The binder, a nanobody, covers a surface of the bacterial UPF0386 protein Q644_13560 made up of one face of a helix and a neighbouring pair of strands joined by a short loop.

Target sequence: MVHHPRRLMLVMVSIQALTTMNISRMEQRVLHVLAQGGYIRHLREDGRICDIECYTREGYLLSDCTMAIFQQLRRKRLIESRMGSPYRISLKGRENVRAQANNR

Starting nanobody sequence: DVQLVESGGGLVQPGGSLRLSCAASGFTSSLKIMGWFRQAPGKEREFIGAINIEFGSLFYAVSEWGRFTISRDNSKNTLYLQMNSLRPEDTAVYYCAAKESSDSLLARSFQYWGQGTLVTVSS

Backbone model:
Amino acid sequence: MVHHPRRLMLVMVSIQALTTMNISRMEQRVLHVLAQGGYIRHLREDGRICDIECYTREGYLLSDCTMAIFQQLRRKRLIESRMGSPYRISLKGRENVRAQANNR
Amino acid sequence: DVQLVESGGGLVQPGGSLRLSCAASGFTSSLKIMGWFRQAPGKEREFIGAINIEFGSLFYAVSEWGRFTISRDNSKNTLYLQMNSLRPEDTAVYYCAAKESSDSLLARSFQYWGQGTLVTVSS
């Protein structure tokens, strides 16, 4: 039984595509900032997160880090917070940034 | 070798708007970050904002968030700074800057600087 080269290439592409499709381009931009020492501050109103801001390690604001992007990163456990501190990249997040270095 | 030339500075009244341009020429394909700084008389050079050229990520100083917008025309290697709701304290020389790495946004990490363009906000 001979494996057609095209079948092997399709399997490799499909595996990589599934991995990359779980992290959007906007999510990757945020993760890259966090991997370099950035953080996401959250603003609370009556115990609920009502706004967020993503900062570089220098304290500069990354634009277009929306609540929607933040919630997706949190749902995927790519970011974490301890006792209400700013969110930072998780171990899982670091592994996904390294696994997709060329998808910046 | 990269050259940066700012333009668009001038006199504007408080509450007004102004759009600055920065034309980049030379070996621009190696650039990773372009940004804007300003320096008022007697003050240190201050970060305004920057763009990561490869991915389009936009970064801003917190104090200027909401009033200033950075954009880039990829076809012309031109960076823009749209400034709205201008105040007298925005009076400064505005500098375009660029660098070949994306690891820092601190002023000392930027390799290339324009000559600056003066913005005066006064009635």

Residues are numbered sequentially along each chain, not by an antibody scheme. All structures and binding outcomes here are computed estimates, and none has been measured.

## Variant 1: L105I

Binder L105, in the CDR3 loop, lies against target Y60 and makes a backbone hydrogen bond with target E58. How would you characterise the effect of L105I on binding?

Result: Predicted binding suffers greatly, and the starting design stays. No reliable bound arrangement emerges. Isoleucine branches next to the backbone, which may fit this site less well than leucine's more distant branch.

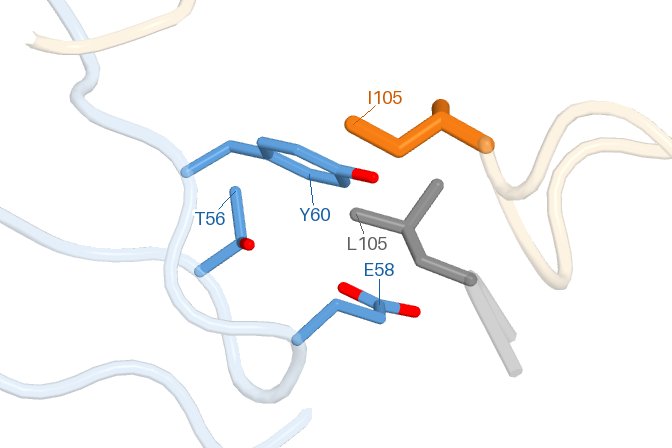
L105I, with the old side chain in gray, the new one in orange, and target T56, E58 and Y60 in blue. Only one of the repeated predictions is pictured each time, with dashes for its possible hydrogen bonds; a bond that most other predictions lack is treated as absent in the text.

## Variant 2: R108E

Binder R108, in CDR3, has no consistent contact with the target. If R108E is made, would you expect a stronger or weaker binder?

Result: Stronger, by prediction, and the change is carried forward. Glutamate makes no consistent contact either, so contacts do not explain the gain. Reversing the charge may suit this arginine-rich target.

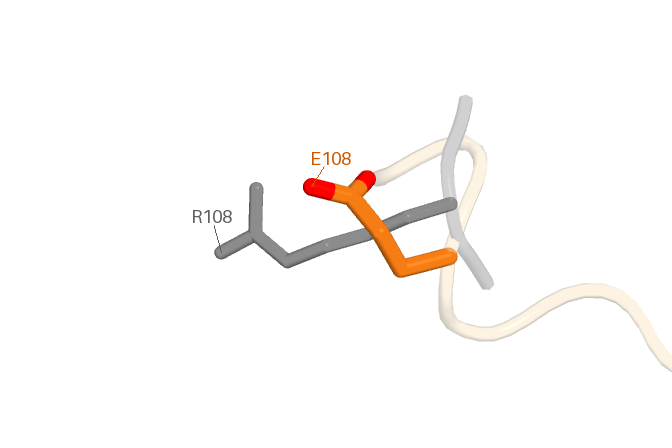
R108E, with no target residue close enough to be drawn.

## Variant 3: L105V

Binder L105 still rests on target Y60, with its backbone hydrogen bond to target E58. Is it true that L105V leaves binding unaffected?

Result: No, predicted binding drops sharply, and leucine stays. The variant cannot be placed on the target with confidence. Valine shares isoleucine's early branch and is shorter, so it may fail to reach the tyrosine ring.

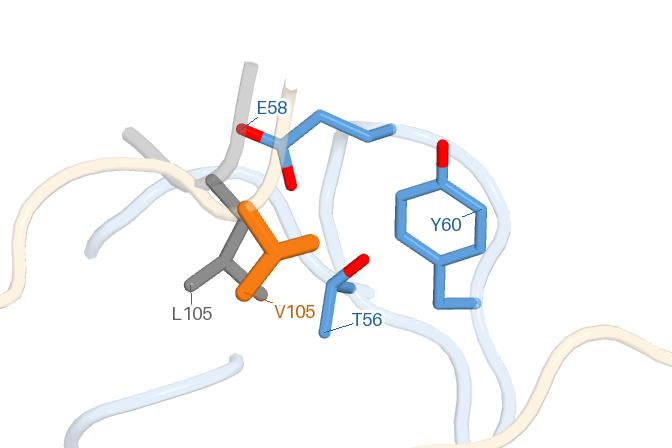
L105V beside target T56, E58 and Y60.

## Variant 4: F55Q

Binder F55, in CDR2, meets the target helix, touching H32 and making a backbone hydrogen bond with R29. Does the F55Q variant hold onto the target as well as the best design so far?

Result: Yes, and it is predicted to hold better, so F55Q is kept. Glutamine preserves the same contacts, which leaves the gain unexplained but suggests that an aromatic ring is unnecessary here.

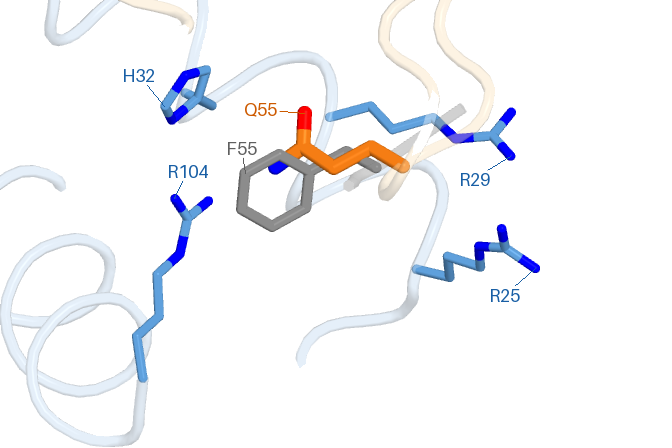
F55Q with target R25, R29, H32 and R104.

## Variant 5: L105M

L105M puts a flexible, unbranched side chain where the binder's leucine meets target E58 and Y60. What is your verdict?

Result: Detrimental to predicted binding, though less so than isoleucine or valine, and leucine stays. Methionine retains the packing and the backbone hydrogen bond. It probably has the reach, but may pay more to hold its flexible chain still.

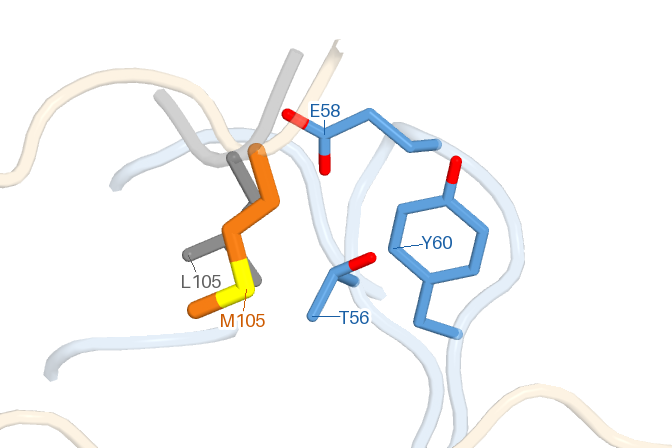
L105M near target T56, E58 and Y60.

## Variant 6: F59I

Binder F59, in CDR2, nestles against V33 of the target helix and T56 and L62 of the target strands. What effect does F59I have on binding?

Result: Modelled binding suffers badly, so phenylalanine remains. Isoleucine touches target T56, Y60 and L62 but loses V33. The broad ring apparently bridges helix and strands in a way that a smaller hydrophobic group cannot.

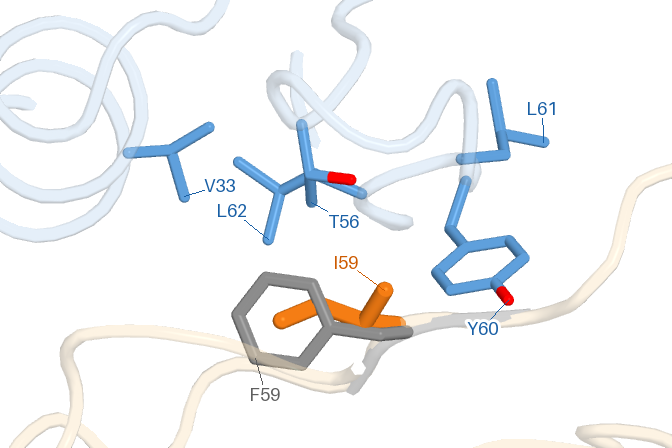
F59I among target V33, T56, Y60, L61 and L62.

## Variant 7: L106V

Binder L106, in CDR3, leans on E58 in the target loop. Would L106V give a stronger or weaker binder?

Result: Weaker in the prediction, and the change is dropped. Valine still touches target E58, so the contacts offer no clear explanation. Leucine's extra length may cover the nonpolar part of the glutamate better.

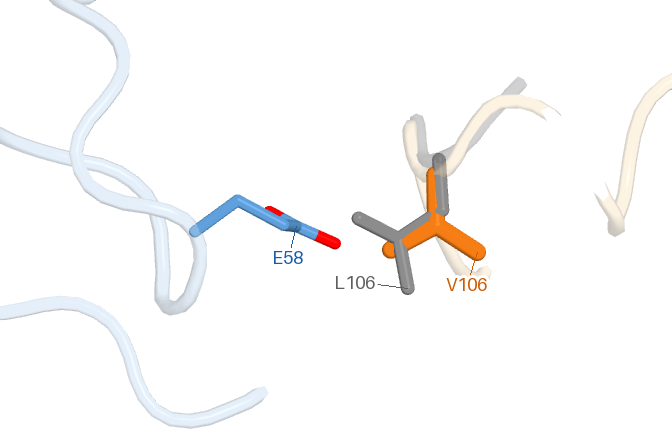
L106V next to target E58.

## Variant 8: D103Y

In the best design so far, binder D103 of CDR3 only grazes target Q36 and R57. Is it true that D103Y makes no difference to binding?

Result: No, computed binding falls steeply, and aspartate stays. Tyrosine packs against target Q36, R57 and R104 and hydrogen bonds to R57. Meanwhile, binder S102 gains contact with target N102 but loses its backbone hydrogen bond to target Q36. The added contacts may not make up for a lost negative charge and a disturbed neighbour.

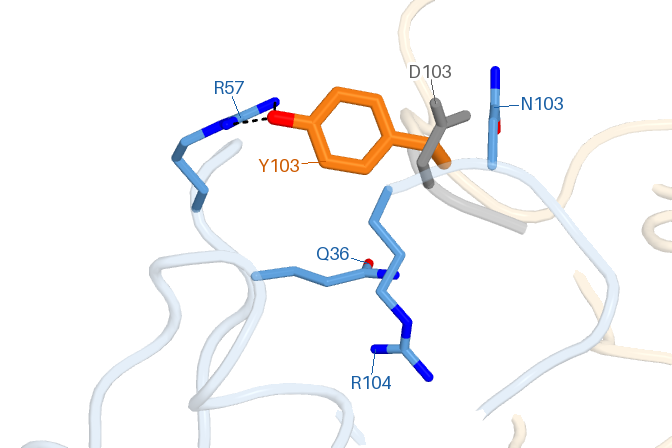
D103Y with target Q36, R57, N103 and R104.

## Variant 9: S57Q, S102N and D103Y

Binder S57, in CDR2, lightly touches target R29 and L62. In CDR3, S102 has a backbone hydrogen bond with target Q36, and D103 brushes target Q36 and R57. With S57Q, S102N and D103Y together, does the nanobody hold on as well as before?

Result: No, it is predicted to hold far less well, and none is kept. No dependable complex emerges. D103Y is damaging alone and may be sufficient to explain this, leaving the other changes untested individually.

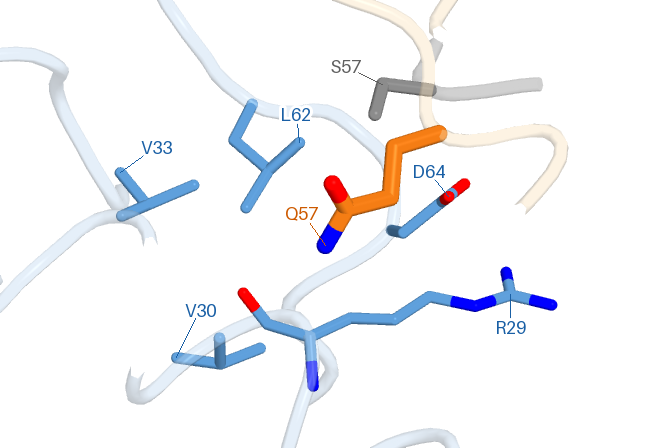
S57Q with target R29, V30, V33, L62 and D64.

## Variant 10: S102T

S102T adds a methyl group to the binder serine that makes a backbone hydrogen bond with target Q36. What is the verdict?

Result: About neutral for predicted binding, so the best design so far is unchanged. Threonine only skims target H32 and Q36, suggesting that the serine's hydrogen bond contributes little by itself.

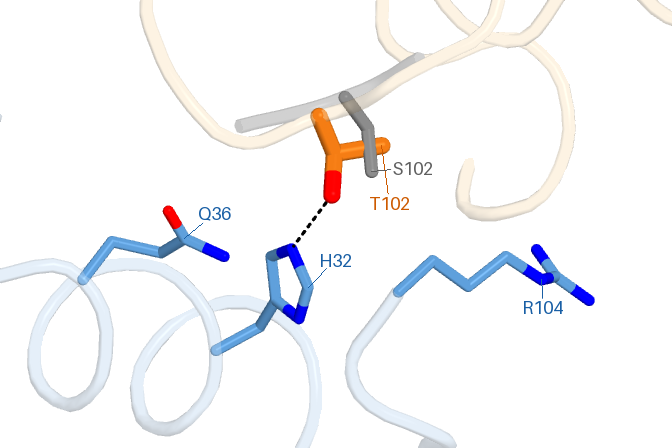
S102T near target H32, Q36 and R104.

## Variant 11: D103L

Binder D103 has marginal contact with target Q36 and R57. How would you describe the effect of D103L, which brings a nonpolar side chain of similar shape?

Result: Predicted binding suffers heavily, and aspartate is retained. Leucine keeps only a faint contact with target Q36. Since leucine and tyrosine both fare poorly, the negative charge near target R57 probably matters more than the sparse contacts imply.

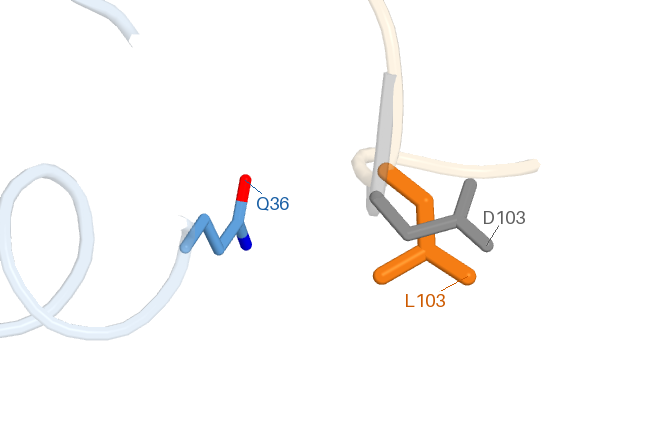
D103L beside target Q36.

## Variant 12: E54F, D103V and L106R

Binder E54, in CDR2, just reaches target R104, binder D103 grazes target Q36 and R57, and binder L106 rests on target E58. Would combining E54F, D103V and L106R strengthen or weaken binding?

Result: It is predicted to weaken binding greatly, and all are discarded. There is no trustworthy bound structure to inspect. Removing acidic residues while adding arginine may be unfavourable against a positively charged surface, but no single change can be blamed.

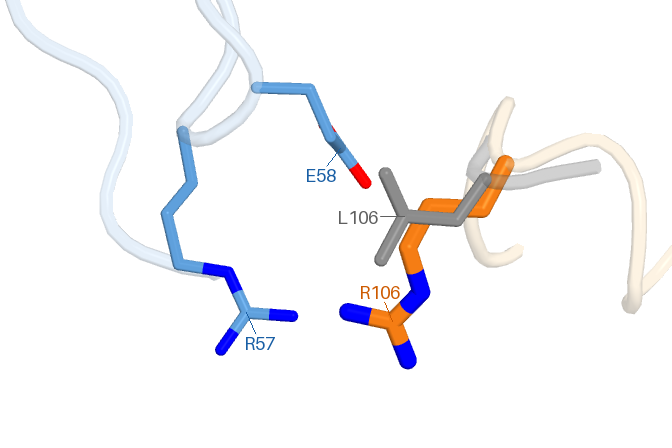
L106R with target R57 and E58.

## Variant 13: S57E, L58I and D103H

Binder L58, in CDR2, hydrogen bonds backbone to backbone with target S63. Binder S57 skims target R29 and L62, as binder D103 does target Q36 and R57. Is it true that S57E, L58I and D103H together leave binding unaffected?

Result: No, expected binding drops a long way, and none is adopted. The binder's placement becomes uncertain. Losing the aspartate again is a plausible cause, although the CDR2 changes could contribute.

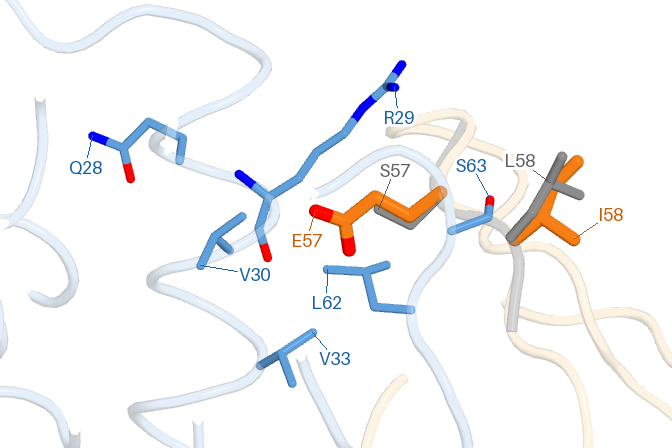
L58I and S57E laid onto the earlier design's pose, with target R29, V33, L62 and S63 among the residues drawn.

## Variant 14: S102D

Binder S102 meets the target helix through its backbone hydrogen bond with Q36. Does the S102D variant grip the target as well as before?

Result: Yes, and even better by prediction, so S102D joins R108E and F55Q. Aspartate keeps the backbone bond and adds hydrogen bonds to target H32 and Q36. Its carboxylate likely engages these polar side chains in a way that the hydroxyl of serine or threonine does not.

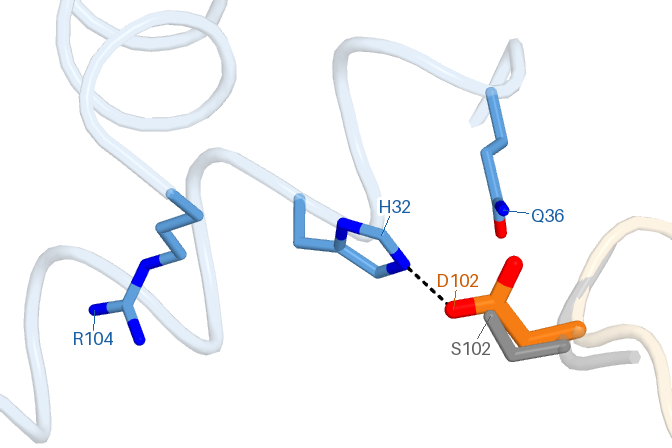
S102D near target H32, Q36 and R104.

## Variant 15: N52R, L58Q and D103T

Binder N52, in CDR2, lightly touches target H32, binder L58 pairs its backbone with target S63, and binder D103 now brushes target Q36 and E58. What is your verdict on N52R, L58Q and D103T together?

Result: Detrimental to computed binding, and the set is dropped. Binder Q58 preserves the backbone pairing, while T103 makes only slight contacts. Binder R52 packs against and hydrogen bonds to target H32, but binder Q55 loses its packing there and D102 its hydrogen bond to that histidine. Arginine may displace useful partners, though its effect cannot be separated from the other changes.

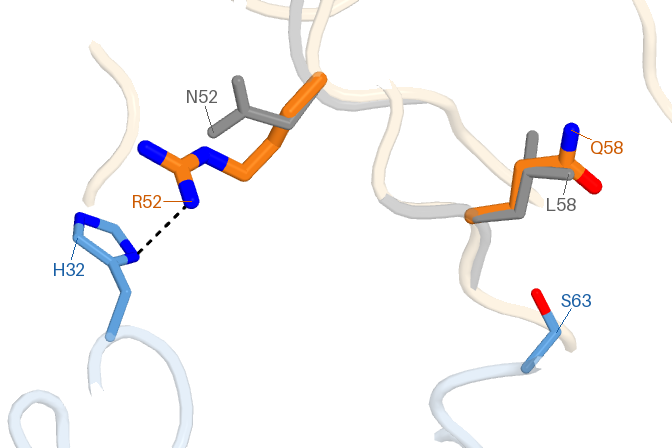
L58Q and N52R with target H32 and S63.

## Variant 16: Q55L, S101T and F110Y

Binder Q55 lies against target H32 and has a backbone hydrogen bond with target R29, while S101 and F110 in CDR3 make no lasting target contact. How would you characterise the joint effect of Q55L, S101T and F110Y?

Result: Predicted binding improves, and all are carried forward. Binder L55 keeps glutamine's contacts and adds a backbone hydrogen bond with target R25, while T101 and Y110 still make no lasting contact. Elsewhere, binder S57 now packs against target R29, and binder L105 against target T56. The loops may settle more closely, but the credit belongs to the set.

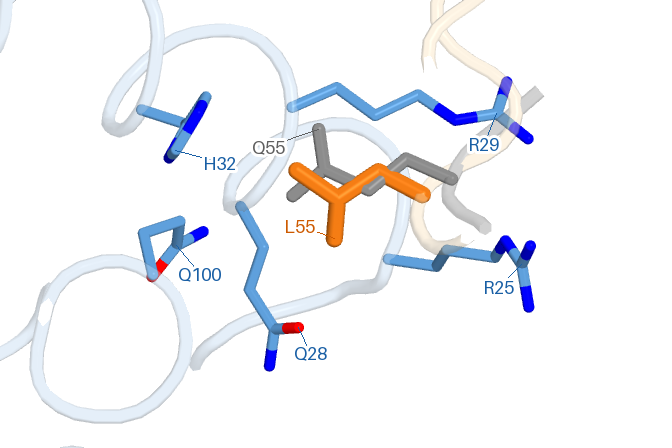
Q55L with target R25, Q28, R29, H32 and Q100.

## Variant 17: F59K

Binder F59 still sits against target V33, T56 and L62. If F59K is made, is the binder stronger or weaker?

Result: Far weaker, by prediction, so phenylalanine stays. No convincing bound arrangement is found. Like isoleucine, lysine lacks the broad ring, and burying its charge in this largely nonpolar patch would probably be costly.

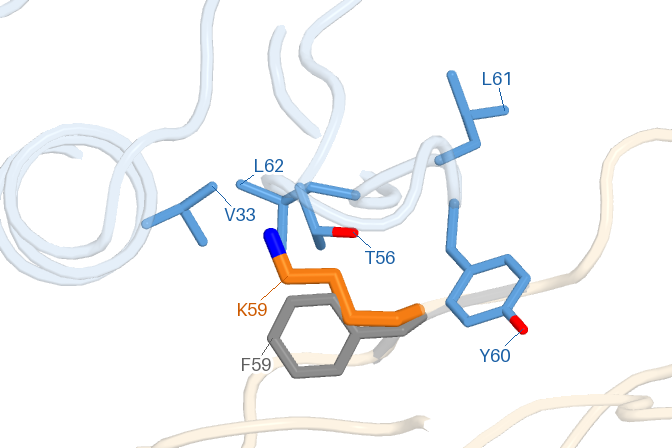
F59K laid onto the earlier design's pose, with target V33, T56, Y60, L61 and L62.

## What the predictions favour

The best design overall is variant 16, which is predicted to bind far better than the start and differs from it by F55L, S101T, S102D, R108E and F110Y. Its interface is modelled with confidence.

Final sequence: DVQLVESGGGLVQPGGSLRLSCAASGFTSSLKIMGWFRQAPGKEREFIGAINIELGSLFYAVSEWGRFTISRDNSKNTLYLQMNSLRPEDTAVYYCAAKETDDSLLAESYQYWGQGTLVTVSS

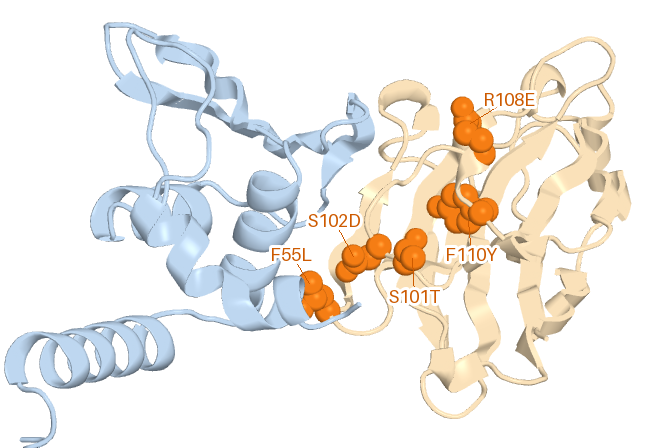
The whole final complex, with the target pale blue, the binder pale orange and side chains that differ from the start as orange spheres.

Against the target's strands and their connecting loop, the predictions favour hydrophobic side chains of particular shapes: phenylalanine at binder position 59, reaching across to the helix, and leucines at 105 and 106. Binder L58 and Y60 pair their backbones with target S63 and L61, respectively, while framework residues F47 and W65 add packing.

Along the target helix, they favour aspartate at binder position 102, bonding to target H32 and Q36. At binder position 55, glutamine does better than phenylalanine, and leucine does well alongside T101 and Y110. Acidic residues are also favoured at binder positions 103 and 108, even with little or no direct contact.

The predictions argue against replacing binder D103, putting a smaller or charged residue at 59, shortening 106, or using a side chain that branches next to the backbone at 105. Extra contacts alone do not guarantee better predicted binding, especially when neighbouring residues lose theirs.